# Arginines, Aromatics and an Acidic Helix: Variants of an Antibody Against a CxxH/CxxC Protein

The target is a CxxH/CxxC protein of the BA_5709 family from Thermoactinomycetaceae; the sequence here may be one domain of it. Its binding site poses a mixed chemical problem. Helical acids (Asp18, Asp22, Asp26) sit beside greasy Ile17 and Ile21, while a neighboring strand offers Val33 and Met34 next to charged Glu35 and Arg36. A binder has to answer both charge and grease.

Structures and binding effects in this document are all computed inferences, not observations.

Target: MQFANQHPVWYACEEHIDLVIDEIVDRYSLPPVMERISPDTATEKQGCSWCGGVPRYQLEIDCADES

The binder is an antibody Fv with a heavy chain (HC) and a light chain (LC). Residues are numbered sequentially along each chain, not by an antibody scheme.

Starting design: VH: QVQLQESGPGLVKPSETLSLTCTVSGGFISDDDPYWGWIRQPPGKGLEWIGSIYYDGSAYYNPSLKSRVTISVDTSKNQFSLKMNSMTAADTAVYYCARLKPLKTNSGRFYASYYIDYWGQGTLVTVSS VL: QSALTQPPSVSGAPGQRVAISCTGSSADFRRFLYVHWYQQLPRTAPKLLIYGSNQRASGVPDRFSGSQSGTSASLVITGLQPEDEADYFCQSNKFSPFTTVFGTGTKVTVL

Folding the sequences together gives this model.
Amino acid sequence: MQFANQHPVWYACEEHIDLVIDEIVDRYSLPPVMERISPDTATEKQGCSWCGGVPRYQLEIDCADES
Amino acid sequence: QVQLQESGPGLVKPSETLSLTCTVSGGFISDDDPYWGWIRQPPGKGLEWIGSIYYDGSAYYNPSLKSRVTISVDTSKNQFSLKMNSMTAADTAVYYCARLKPLKTNSGRFYASYYIDYWGQGTLVTVSS
Amino acid sequence: QSALTQPPSVSGAPGQRVAISCTGSSADFRRFLYVHWYQQLPRTAPKLLIYGSNQRASGVPDRFSGSQSGTSASLVITGLQPEDEADYFCQSNKFSPFTTVFGTGTKVTVL
């Protein structure tokens, strides 16, 4: 198994960013880091993890299992 | 260096609308990262966040106040504003405008947290009949 | 409504150490991952003291330090000085990174 090489990624619109963060913290007990998605590239991303709509943020975990 | 200055009336009658403006100098309200916020403090009491706005007009409000608060931005004047309806004596407070910045990582991504790096000097608003 | 609890007051003599706690309930604050601190001198606006739980703002003496564990954070002042007499507020998020919640505030008295 190669767990150290896989980092889950989430996408969130402004309306559902709180719900996406809540799910990440509930599941992993770790803070997500985020990056604002450029309007120019927003349609190239997966939809919001909550609603499927156009995302404004990309989220991931700084992987704590490396410790 | 960014500076923020509140302006508006110091006295408001009960049931009327408060209207405040914050003028930003030493920087641009259209900067990419910050939100522009309003905070209030009743005399001798604690701080309460009212709401914040991004320069594109996206706004977030304290749920306890959201039904009577509107924040707006005017990038051509480098200003943002607060309107609060239906004022009561409980709304008597010093009102601050503020710049909220994201907490950034070393790589330039950011954590889901914002902090205030600049505060205005504050303006007292008294609600009195 | 405020959801971060601080002691109403702490006191110490010059040169002593004081600590201020900032605590959220685990039910409300498992998303409460970073705490920021503000100093408010009498009759002035607050100013940034600590951000990101443990980073000092520009110009803040190293006698001020911050830490965080779980849903609790602490501000420590060592070598307490008369000019440190002020109100101190913690701040974080509650439901969204774009919302803000303050602590109840702590008055530091220098004896």
């Amino acid at each position: 198994m190669q767990f150290a090489n896989q980092h889950p990624v989430w996408y969130a619109c402004e309306e559902h960013i709180d719900l996406v963060i809540d799910e990440i913290v509930d599941r992993y007990s770790l803070p997500p880091v985020m990056e604002r998605i450029s309007p120019d590239t927003a349609t190239e991303k997966q939809g919001c993890s909550w609603c499927g709509g156009v995302p404004r943020y990309q989220l991931e975990i700084d992987c704590a299992d490396e410790s | 260096q960014v500076q923020l200055q509140e302006s508006g009336p110091g006295l408001v009658k009960p049931s009327e609308t408060l209207s405040l403006t914050c003028t930003v100098s030493g920087g641009f309200i259209s900067d990419d990262d910050p939100y522009w916020g309003w905070i209030r403090q009743p005399p001798g009491k604690g701080l309460e966040w009212i709401g914040s706005i991004y320069y594109d007009g996206s706004a977030y409000y304290n749920p306890s106040l959201k039904s009577r608060v509107t924040i707006s931005v005017d990038t051509s004047k480098n200003q943002f504003s607060l309107k609060m309806n239906s004022m009561t004596a409980a709304d008597t407070a010093v009102y601050y405008c503020a710049r909220l910045k994201p907490l950034k990582t070393n790589s330039g991504r950011f954590y889901a947290s914002y902090y205030i790096d600049y505060w205005g000097q504050g303006t007292l608003v008294t609600v009195s009949s | 409504q405020s959801a971060l609890t601080q002691p109403p007051s702490v006191s110490g003599a010059p040169g002593q150490r004081v600590a201020i706690s900032c605590t959220g309930s685990s039910a409300d604050f498992r998303r409460f991952l970073y705490v920021h601190w503000y100093q408010q001198l009498p009759r002035t606006a607050p100013k940034l003291l600590i951000y990101g739980s443990n980073q000092r703002a520009s110009g803040v003496p190293d006698r001020f330090s911050g830490s965080q564990s779980g849903t609790s954070a602490s501000l420590v002042i060592t070598g307490l000085q008369p000019e440190d007499e002020a109100d101190y507020f913690c701040q974080s998020n509650k439901f969204s990174p774009f919302t803000t919640v303050f602590g109840t505030g702590t008055k530091v008295t220098v004896l």

This design is the first template. A variant replaces it only if the model ranks that variant higher.

## HC Tyr54Gln, HC Phe110Ile, LC Arg30Tyr, LC Leu33Met

What happens when four contact residues change together? In the template, HC Tyr54 packs on target Arg36, and HC Phe110 packs on target Met34 and Tyr57 while pairing backbone to backbone with Met34. LC Arg30 forms salt bridges with target Asp22 and Asp26, and LC Leu33 packs on target Pro31.

Predicted affinity is lower, so the template stays. Gln54 hydrogen-bonds to Arg36, Ile110 keeps only the backbone pairing, and Met33 loses its contact. Tyr30 packs on Asp18, Ile21 and Asp22, but it cannot replace arginine's charge, which may be part of the cost. The four effects cannot be separated.

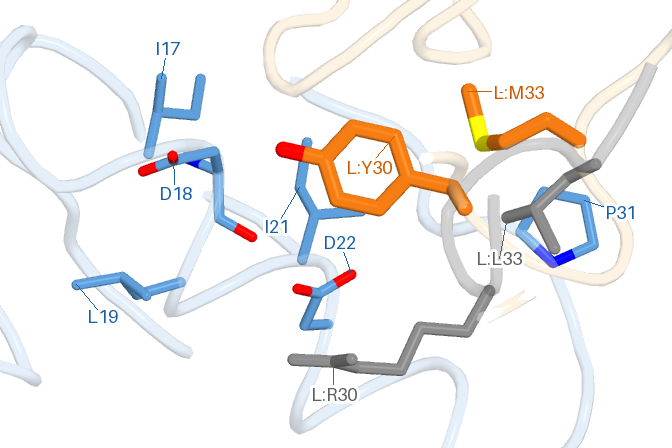
LC Arg30Tyr and LC Leu33Met near target Asp18, Ile21, Asp22 and Pro31, with the old side chains gray, the new ones orange and the target's residues blue. Here and below, any dashes link polar atoms that lie close in one sampled model; only those that persist from model to model count as bonds in the text.

## LC Arg31Leu

Does the arginine next door matter as well? LC Arg31 packs on target Asp22, and here leucine replaces it alone.

The model sees essentially no change, and the template is kept. Leu31 has no lasting contact with the target, while HC Tyr35 gains a hydrogen bond to target Arg36. Arg31's packing is probably worth little here, since LC Arg30 still supplies positive charge to Asp22.

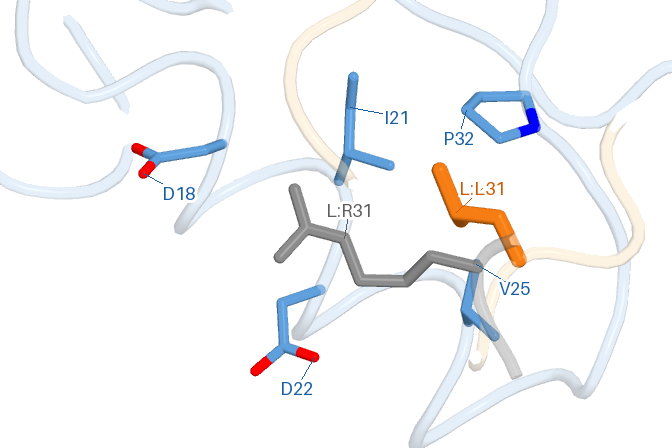
LC Arg31Leu, with target Asp18, Ile21, Asp22, Val25 and Pro32 drawn.

## HC Phe110Val, LC Arg31Gln, LC Leu33Phe, LC Pro97Lys

How does the interface respond to a smaller residue at HC 110 combined with three light-chain substitutions? HC Phe110 covers target Met34 and Tyr57, LC Arg31 packs on Asp22, LC Leu33 on Pro31, and LC Pro97 on Ile17, Ile21 and Met34.

This variant underperforms the template in silico and is set aside. Val110 retains Met34 but not Tyr57, Gln31 makes no stable contact, and Phe33 still packs on Pro31. Lys97 only grazes Glu14, Glu15 and Asp18. Lost nonpolar packing at HC 110 and LC 97 is a plausible reason, though no single substitution can be blamed.

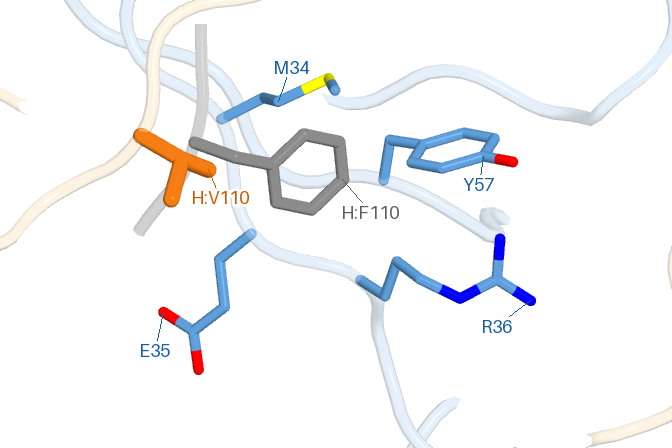
HC Phe110Val, with target Met34, Glu35, Arg36 and Tyr57 drawn.

## LC Phe95Arg

What if an aromatic residue facing the acidic helix becomes a positive one? LC Phe95 merely brushes target Asp18, and arginine is the only substitution.

By the model, this variant is more likely to bind, and it becomes the new template. Arg95 forms a salt bridge with target Asp22. Elsewhere, HC Arg109 adds a salt bridge to Glu35, while LC Arg30 gives up its bridge to Asp26 and packs on Ile21. The likely gain is opposite charge placed where a bulky ring had found little to hold.

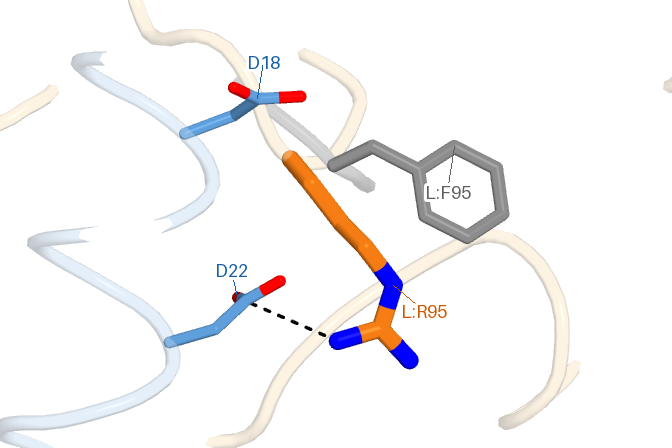
LC Phe95Arg, with target Asp18 and Asp22 drawn.

## LC Phe98Ile

Does LC 98 need an aromatic ring? Phe98 packs on target Ile17 and Tyr57; isoleucine is greasy but smaller and not aromatic.

Predicted affinity is about level, so the template carries on. Ile98 has only a marginal contact with Tyr57, and HC Arg109 loses its bridge to Glu35. These losses would suggest a penalty, and the contacts do not explain why none is predicted.

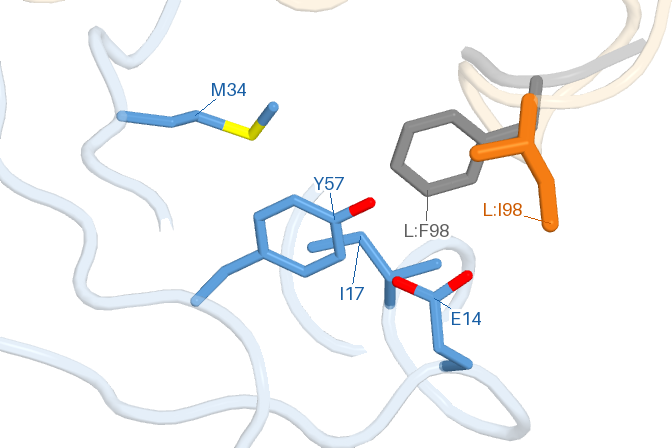
LC Phe98Ile, with target Glu14, Ile17, Met34 and Tyr57 drawn.

## HC Asn106Thr, LC Phe32Tyr, LC Arg95Tyr, LC Ser96Tyr

Can three light-chain tyrosines, plus a threonine at HC 106, serve this surface? HC Asn106 has no lasting target contact. LC Phe32 packs on target Val25, Ser29, Leu30 and Pro31, LC Arg95 bridges Asp22, and LC Ser96 lies at the edge of Ile17 and Asp18.

Predicted affinity is much lower, and the template remains. Tyr32 keeps most of the packing and adds a hydrogen bond to the backbone of Ser29, but loses Val25. Tyr96 packs on Asp18, and Thr106 stays out of contact. Tyr95 grazes Asp18 and Asp22 without a salt bridge, and that missing charge pair may contribute to the drop.

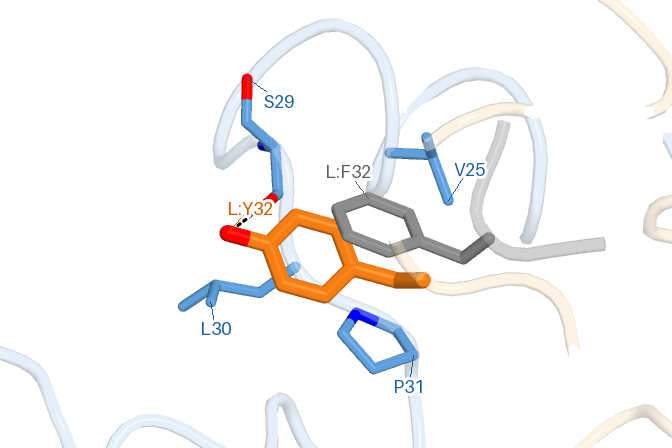
LC Phe32Tyr, with target Val25, Ser29, Leu30 and Pro31 drawn.

## HC Tyr35Glu, LC Pro97Lys

Can new charges be added on both chains? HC Tyr35 hydrogen-bonds to target Tyr57, and LC Pro97 packs on Ile17 and Ile21.

The model calls it roughly even, and the template is unchanged. Glu35 forms a salt bridge with target Arg36. Lys97 packs on Glu15, and its backbone hydrogen-bonds to Asp18. New polar contacts may offset the lost greasy ones, but the pair hides what each substitution does alone.

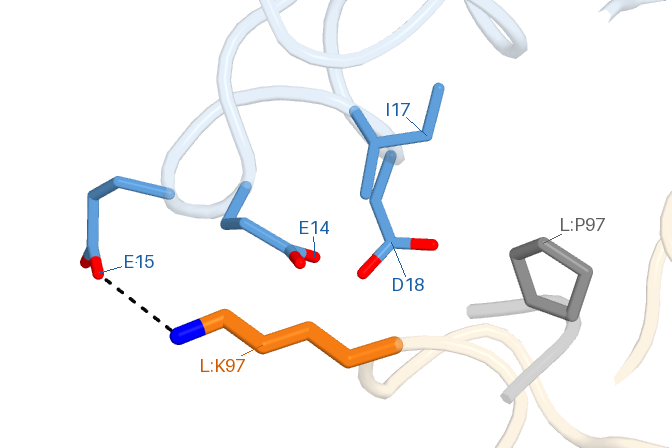
LC Pro97Lys, with target Glu14, Glu15, Ile17 and Asp18 drawn.

## HC Arg109Ile, LC Phe98Asn

What follows when a charged residue turns greasy and a greasy one turns polar? HC Arg109 packs on target Val33 and bridges Glu35 and Glu60. LC Phe98 packs on Ile17 and Tyr57.

This variant is far less likely to bind, by the model, and the template holds. The prediction does not settle on a trustworthy placement, so no new contacts can be read. Isoleucine cannot form Arg109's salt bridges, a likely factor, although Phe98Asn may share the blame.

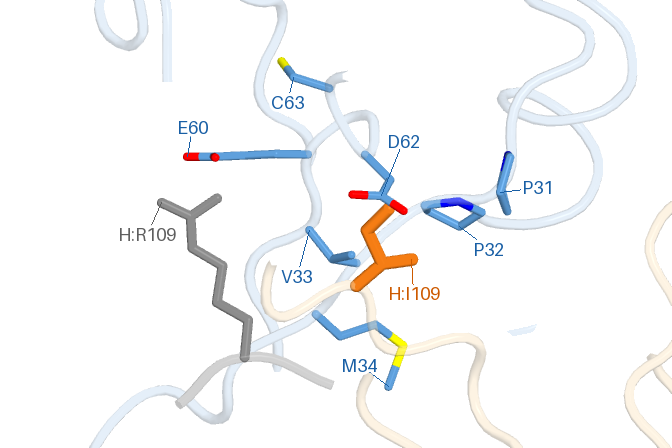
HC Arg109Ile, with target Val33, Met34, Glu60 and Asp62 among the residues drawn.

## LC Phe32Gly

How much does the Phe32 side chain contribute by itself? It packs on target Val25, Ser29, Leu30 and Pro31, and glycine removes it entirely.

Predicted affinity is lower, and the template stays in place. Gly32 only skims Pro31. LC Arg30 regains a salt bridge with Asp26 but leaves Ile21, and HC Arg109 loses its bridge to Glu35. With a single substitution, the drop traces to this position, probably through the lost nonpolar packing.

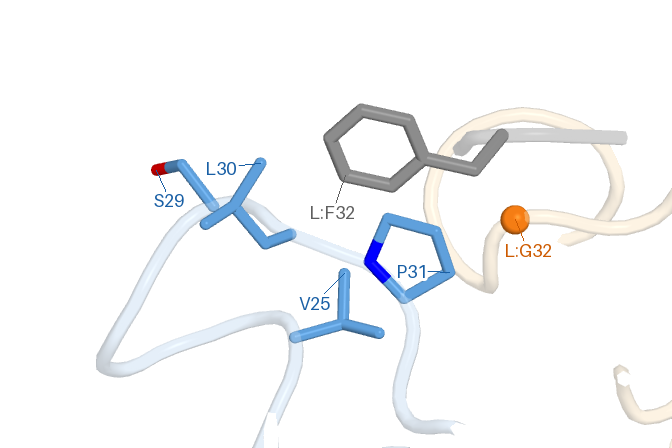
LC Phe32Gly, with target Val25, Ser29, Leu30 and Pro31 drawn.

## HC Arg109Leu, HC Tyr111His, LC Arg31Tyr, LC Arg95Tyr

Can the interface give up three arginines at once? HC Arg109 packs on target Val33 and bridges Glu35 and Glu60. HC Tyr111 packs on Val33 and hydrogen-bonds to Asp62. LC Arg31 packs on Val25 and Ser29 and hydrogen-bonds to Ser29 and to Val25's backbone, while LC Arg95 bridges Asp22.

The variant underperforms by a wide margin in silico, leaving the template as it was. Leu109 packs on Val33, Met34, Glu35 and Glu60, and Tyr95 packs on Asp22, yet neither can pair with acids by charge. His111 and Tyr31 make only fringe contacts. Lost charge pairing is the simplest inference, with the shares unknown.

## HC Tyr35Asp, HC Ala112Pro, LC Phe32Ile, LC Arg95Asn

What comes of two heavy-chain substitutions joined to two at light-chain contact sites? HC Tyr35 hydrogen-bonds to target Tyr57, and HC Ala112 sits at the margin of Ile21, Pro32 and Met34. LC Phe32 packs on Val25, Ser29, Leu30 and Pro31; LC Arg95 bridges Asp22.

Predicted affinity is lower, and the template is retained. Asp35 bridges target Arg36, and Pro112 packs on Ile21 and Pro32. On the other side, Ile32 has no stable contact, and Asn95 just touches Asp18. The light-chain losses may outweigh the heavy-chain gains, though the combination cannot prove it.

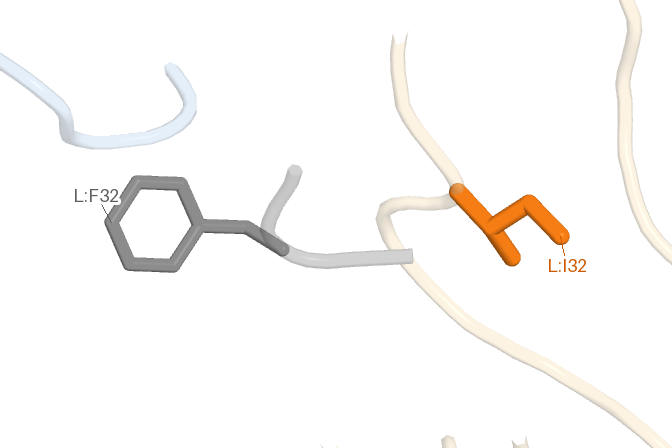
LC Phe32Ile, with no target residue close enough to be drawn.

## HC Tyr60Trp, HC Ser107Asn, LC Arg30Glu, LC Phe32Asn

What if LC 30 reverses its charge while three other positions change? HC Tyr60 brushes target Glu14, and HC Ser107 makes no lasting contact. LC Arg30 packs on Ile21 and bridges Asp22, and LC Phe32 packs on Val25, Ser29, Leu30 and Pro31.

The model makes binding far less likely, so the template goes forward unaltered. Trp60 packs on Glu14 and Ile17, but Glu30, Asn32 and Asn107 all lack stable contacts. Glutamate beside an acidic helix invites repulsion, a probable contributor alongside the lost Phe32 packing.

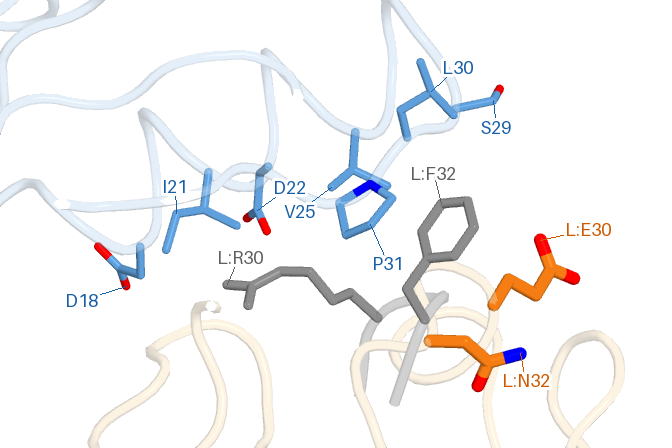
LC Phe32Asn and LC Arg30Glu, with target Asp18, Ile21, Asp22, Val25 and Pro31 among the residues drawn.

## HC Tyr54Glu, HC Ser58Arg, HC Tyr60Glu, HC Tyr111Ser

Can the heavy chain trade tyrosines and a serine for this more polar set? HC Tyr54 packs on target Arg36, HC Ser58 skirts Glu14 and Arg36, and HC Tyr60 skirts Glu14. HC Tyr111 packs on Val33 and hydrogen-bonds to Asp62.

Predicted affinity falls sharply, and the template survives. No reliable placement emerges, so new contacts cannot be described. Losing three aromatic side chains may hurt, but the result cannot be assigned to any one position.

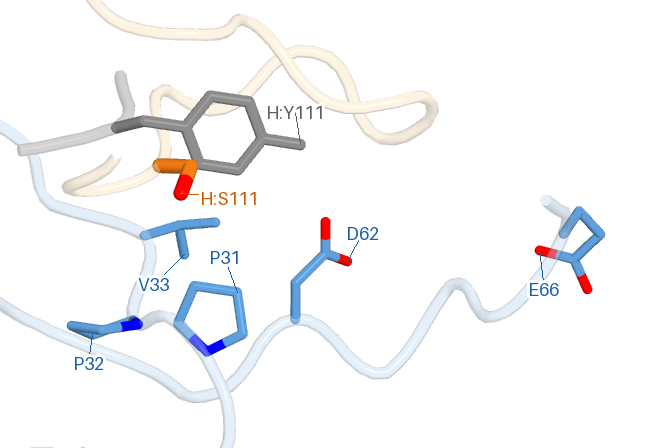
HC Tyr111Ser, with target Pro31, Pro32, Val33, Asp62 and Glu66 drawn.

## HC Ser58Leu, HC Ala112Pro

Do two lightly touching heavy-chain positions have room for more nonpolar bulk? HC Ser58 skirts target Glu14 and Arg36, and HC Ala112 skirts Ile21, Pro32 and Met34.

This variant outperforms in silico and becomes the new template. Leu58 packs on Glu14 and Arg56, Pro112 packs on Ile21, and HC Tyr60 hydrogen-bonds to the backbone of Glu14. Larger nonpolar side chains probably fill space better here, but the pair shares the credit.

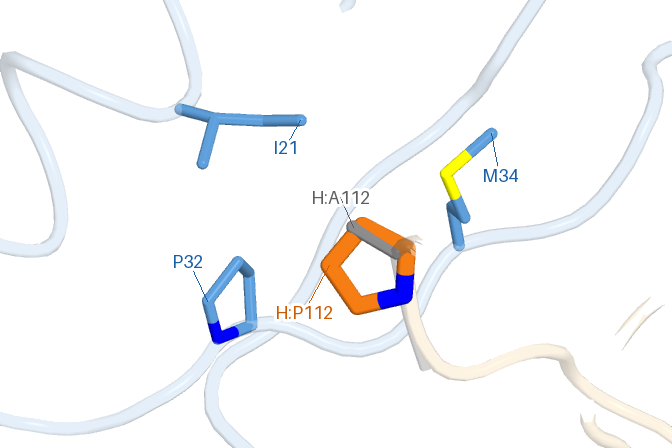
HC Ala112Pro, with target Ile21, Pro32 and Met34 drawn.

## HC Gly108Lys, LC Thr99His

What do substitutions do at two positions outside the steady contacts? Neither HC Gly108 nor LC Thr99 has a lasting target contact in the template.

By the model, binding is far less likely, and the template is kept. The predicted placement is too uncertain to interpret, and the earlier contacts offer no explanation for so large a drop.

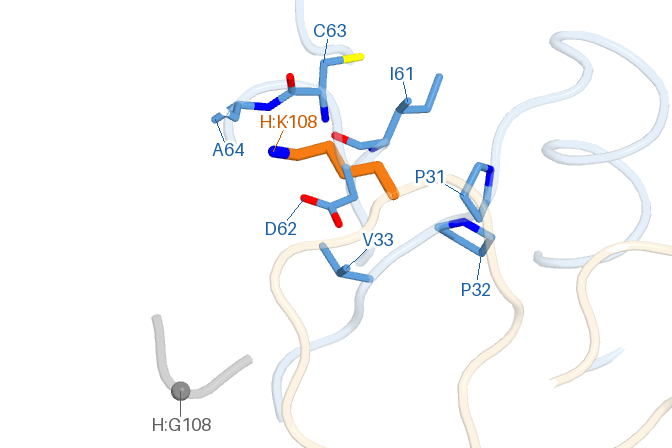
HC Gly108Lys, with target Pro32, Val33, Ile61 and Asp62 among the residues drawn.

## LC Phe32Ile, LC Phe98Tyr

Will a smaller greasy residue at LC 32 and a hydroxylated ring at LC 98 do? LC Phe32 packs on target Val25, Ser29, Leu30 and Pro31, and LC Phe98 on Ile17 and Tyr57.

Predicted affinity is much lower, with the template unchanged. Ile32 makes no stable contact. Tyr98 packs on and hydrogen-bonds to Tyr57, but loses Ile17. The missing aromatic packing at LC 32 is a reasonable suspect, though the two effects remain tangled.

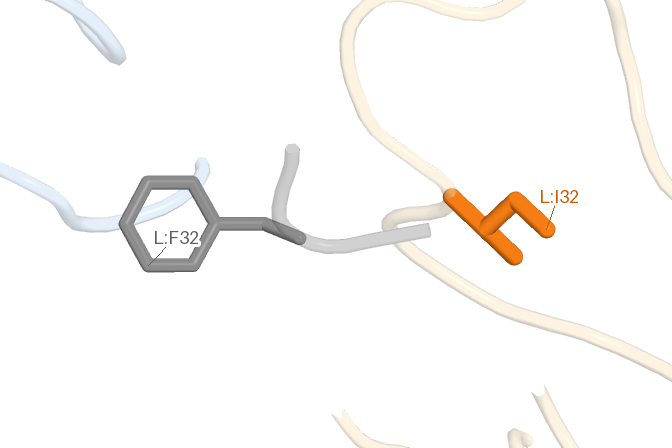
LC Phe32Ile, with no target residue close enough to be drawn.

## HC Tyr35Asp, HC Gly108Lys, HC Tyr114Phe, LC Leu33Phe

How does an acid at HC 35 fare with three substitutions at positions lacking steady contacts? HC Tyr35 hydrogen-bonds to target Tyr57; HC Gly108, HC Tyr114 and LC Leu33 have no lasting target contact in this template.

The model predicts higher affinity, and this variant becomes the template. Asp35 bridges target Arg36, joined by a hydrogen bond from HC Asp33's backbone. Lys108 grazes Met34 and Glu35, Phe114 grazes Arg36, and Phe33 stays out of contact. Opposite charge at Arg36 may help, but the gain belongs to the set.

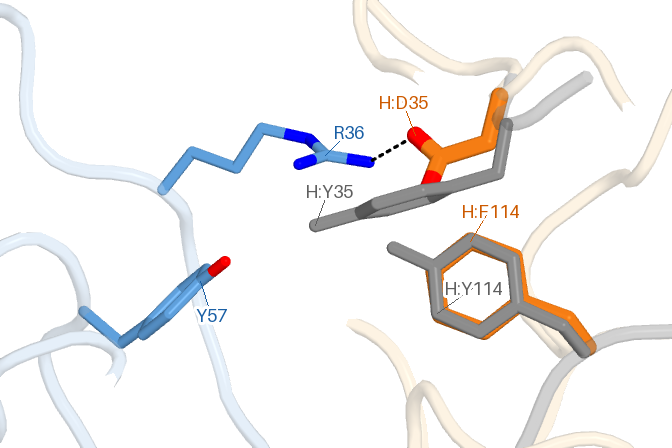
HC Tyr35Asp and HC Tyr114Phe, with target Arg36 and Tyr57 drawn.

## HC Pro112Ile

Is proline at HC 112 replaceable by another nonpolar residue? Pro112 packs on target Ile21 and Pro32, and isoleucine takes its place alone.

Predicted affinity is lower, so the template stands. Ile112 packs on the same two residues, while HC Tyr60 loses its packing on Glu14. The direct contacts do not explain the drop; proline's greater rigidity is one possibility.

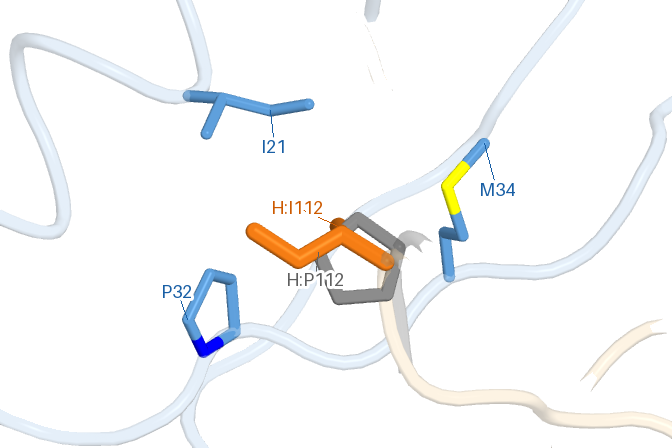
HC Pro112Ile, with target Ile21, Pro32 and Met34 drawn.

## The final design

The overall best is the variant carrying HC Tyr35Asp, HC Ser58Leu, HC Gly108Lys, HC Ala112Pro, HC Tyr114Phe, LC Leu33Phe and LC Phe95Arg. Its predicted affinity is far higher than the starting design's, and its modelled interface is confident.

Final design: VH: QVQLQESGPGLVKPSETLSLTCTVSGGFISDDDPDWGWIRQPPGKGLEWIGSIYYDGLAYYNPSLKSRVTISVDTSKNQFSLKMNSMTAADTAVYYCARLKPLKTNSKRFYPSFYIDYWGQGTLVTVSS VL: QSALTQPPSVSGAPGQRVAISCTGSSADFRRFFYVHWYQQLPRTAPKLLIYGSNQRASGVPDRFSGSQSGTSASLVITGLQPEDEADYFCQSNKRSPFTTVFGTGTKVTVL

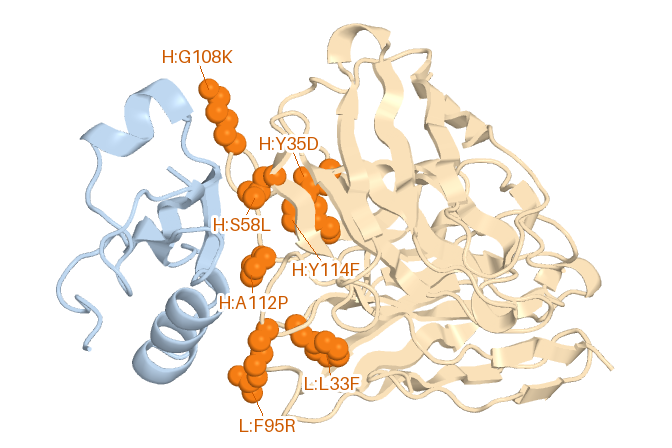
The whole final complex, target pale blue and binder pale orange, with side chains that differ from the start as orange spheres.

## What this target wants from a binder

The predictions favor positive charge facing the target's acids. LC Arg95 has the clearest support, since its introduction alone raises predicted affinity through a bridge to Asp22. LC Arg30 and HC Arg109 also look important, but their replacements were only tested alongside other substitutions. LC Arg31 appears more dispensable.

They also favor phenylalanine at LC 32, against Val25, Ser29, Leu30 and Pro31. Glycine alone lowers predicted affinity, and tyrosine, isoleucine and asparagine appear only in losing combinations. LC 98 tolerates isoleucine, so an aromatic is not strictly required there. At HC 110, phenylalanine reaches beyond the backbone pairing with Met34; valine and isoleucine occur only in weaker-ranked sets.

On the heavy chain, leucine at 58 and proline at 112 do well together, and proline is preferred to isoleucine at 112. An acid at HC 35 can pair with target Arg36, although its own contribution is not isolated. HC 108 needs caution: lysine appears in both a sharply worse and a better combination.

The predictions advise against placing an acid at LC 30, trading HC Arg109 for a greasy residue, or trimming LC Phe32. They also suggest that a new contact is no guarantee of a gain: several losing variants form some.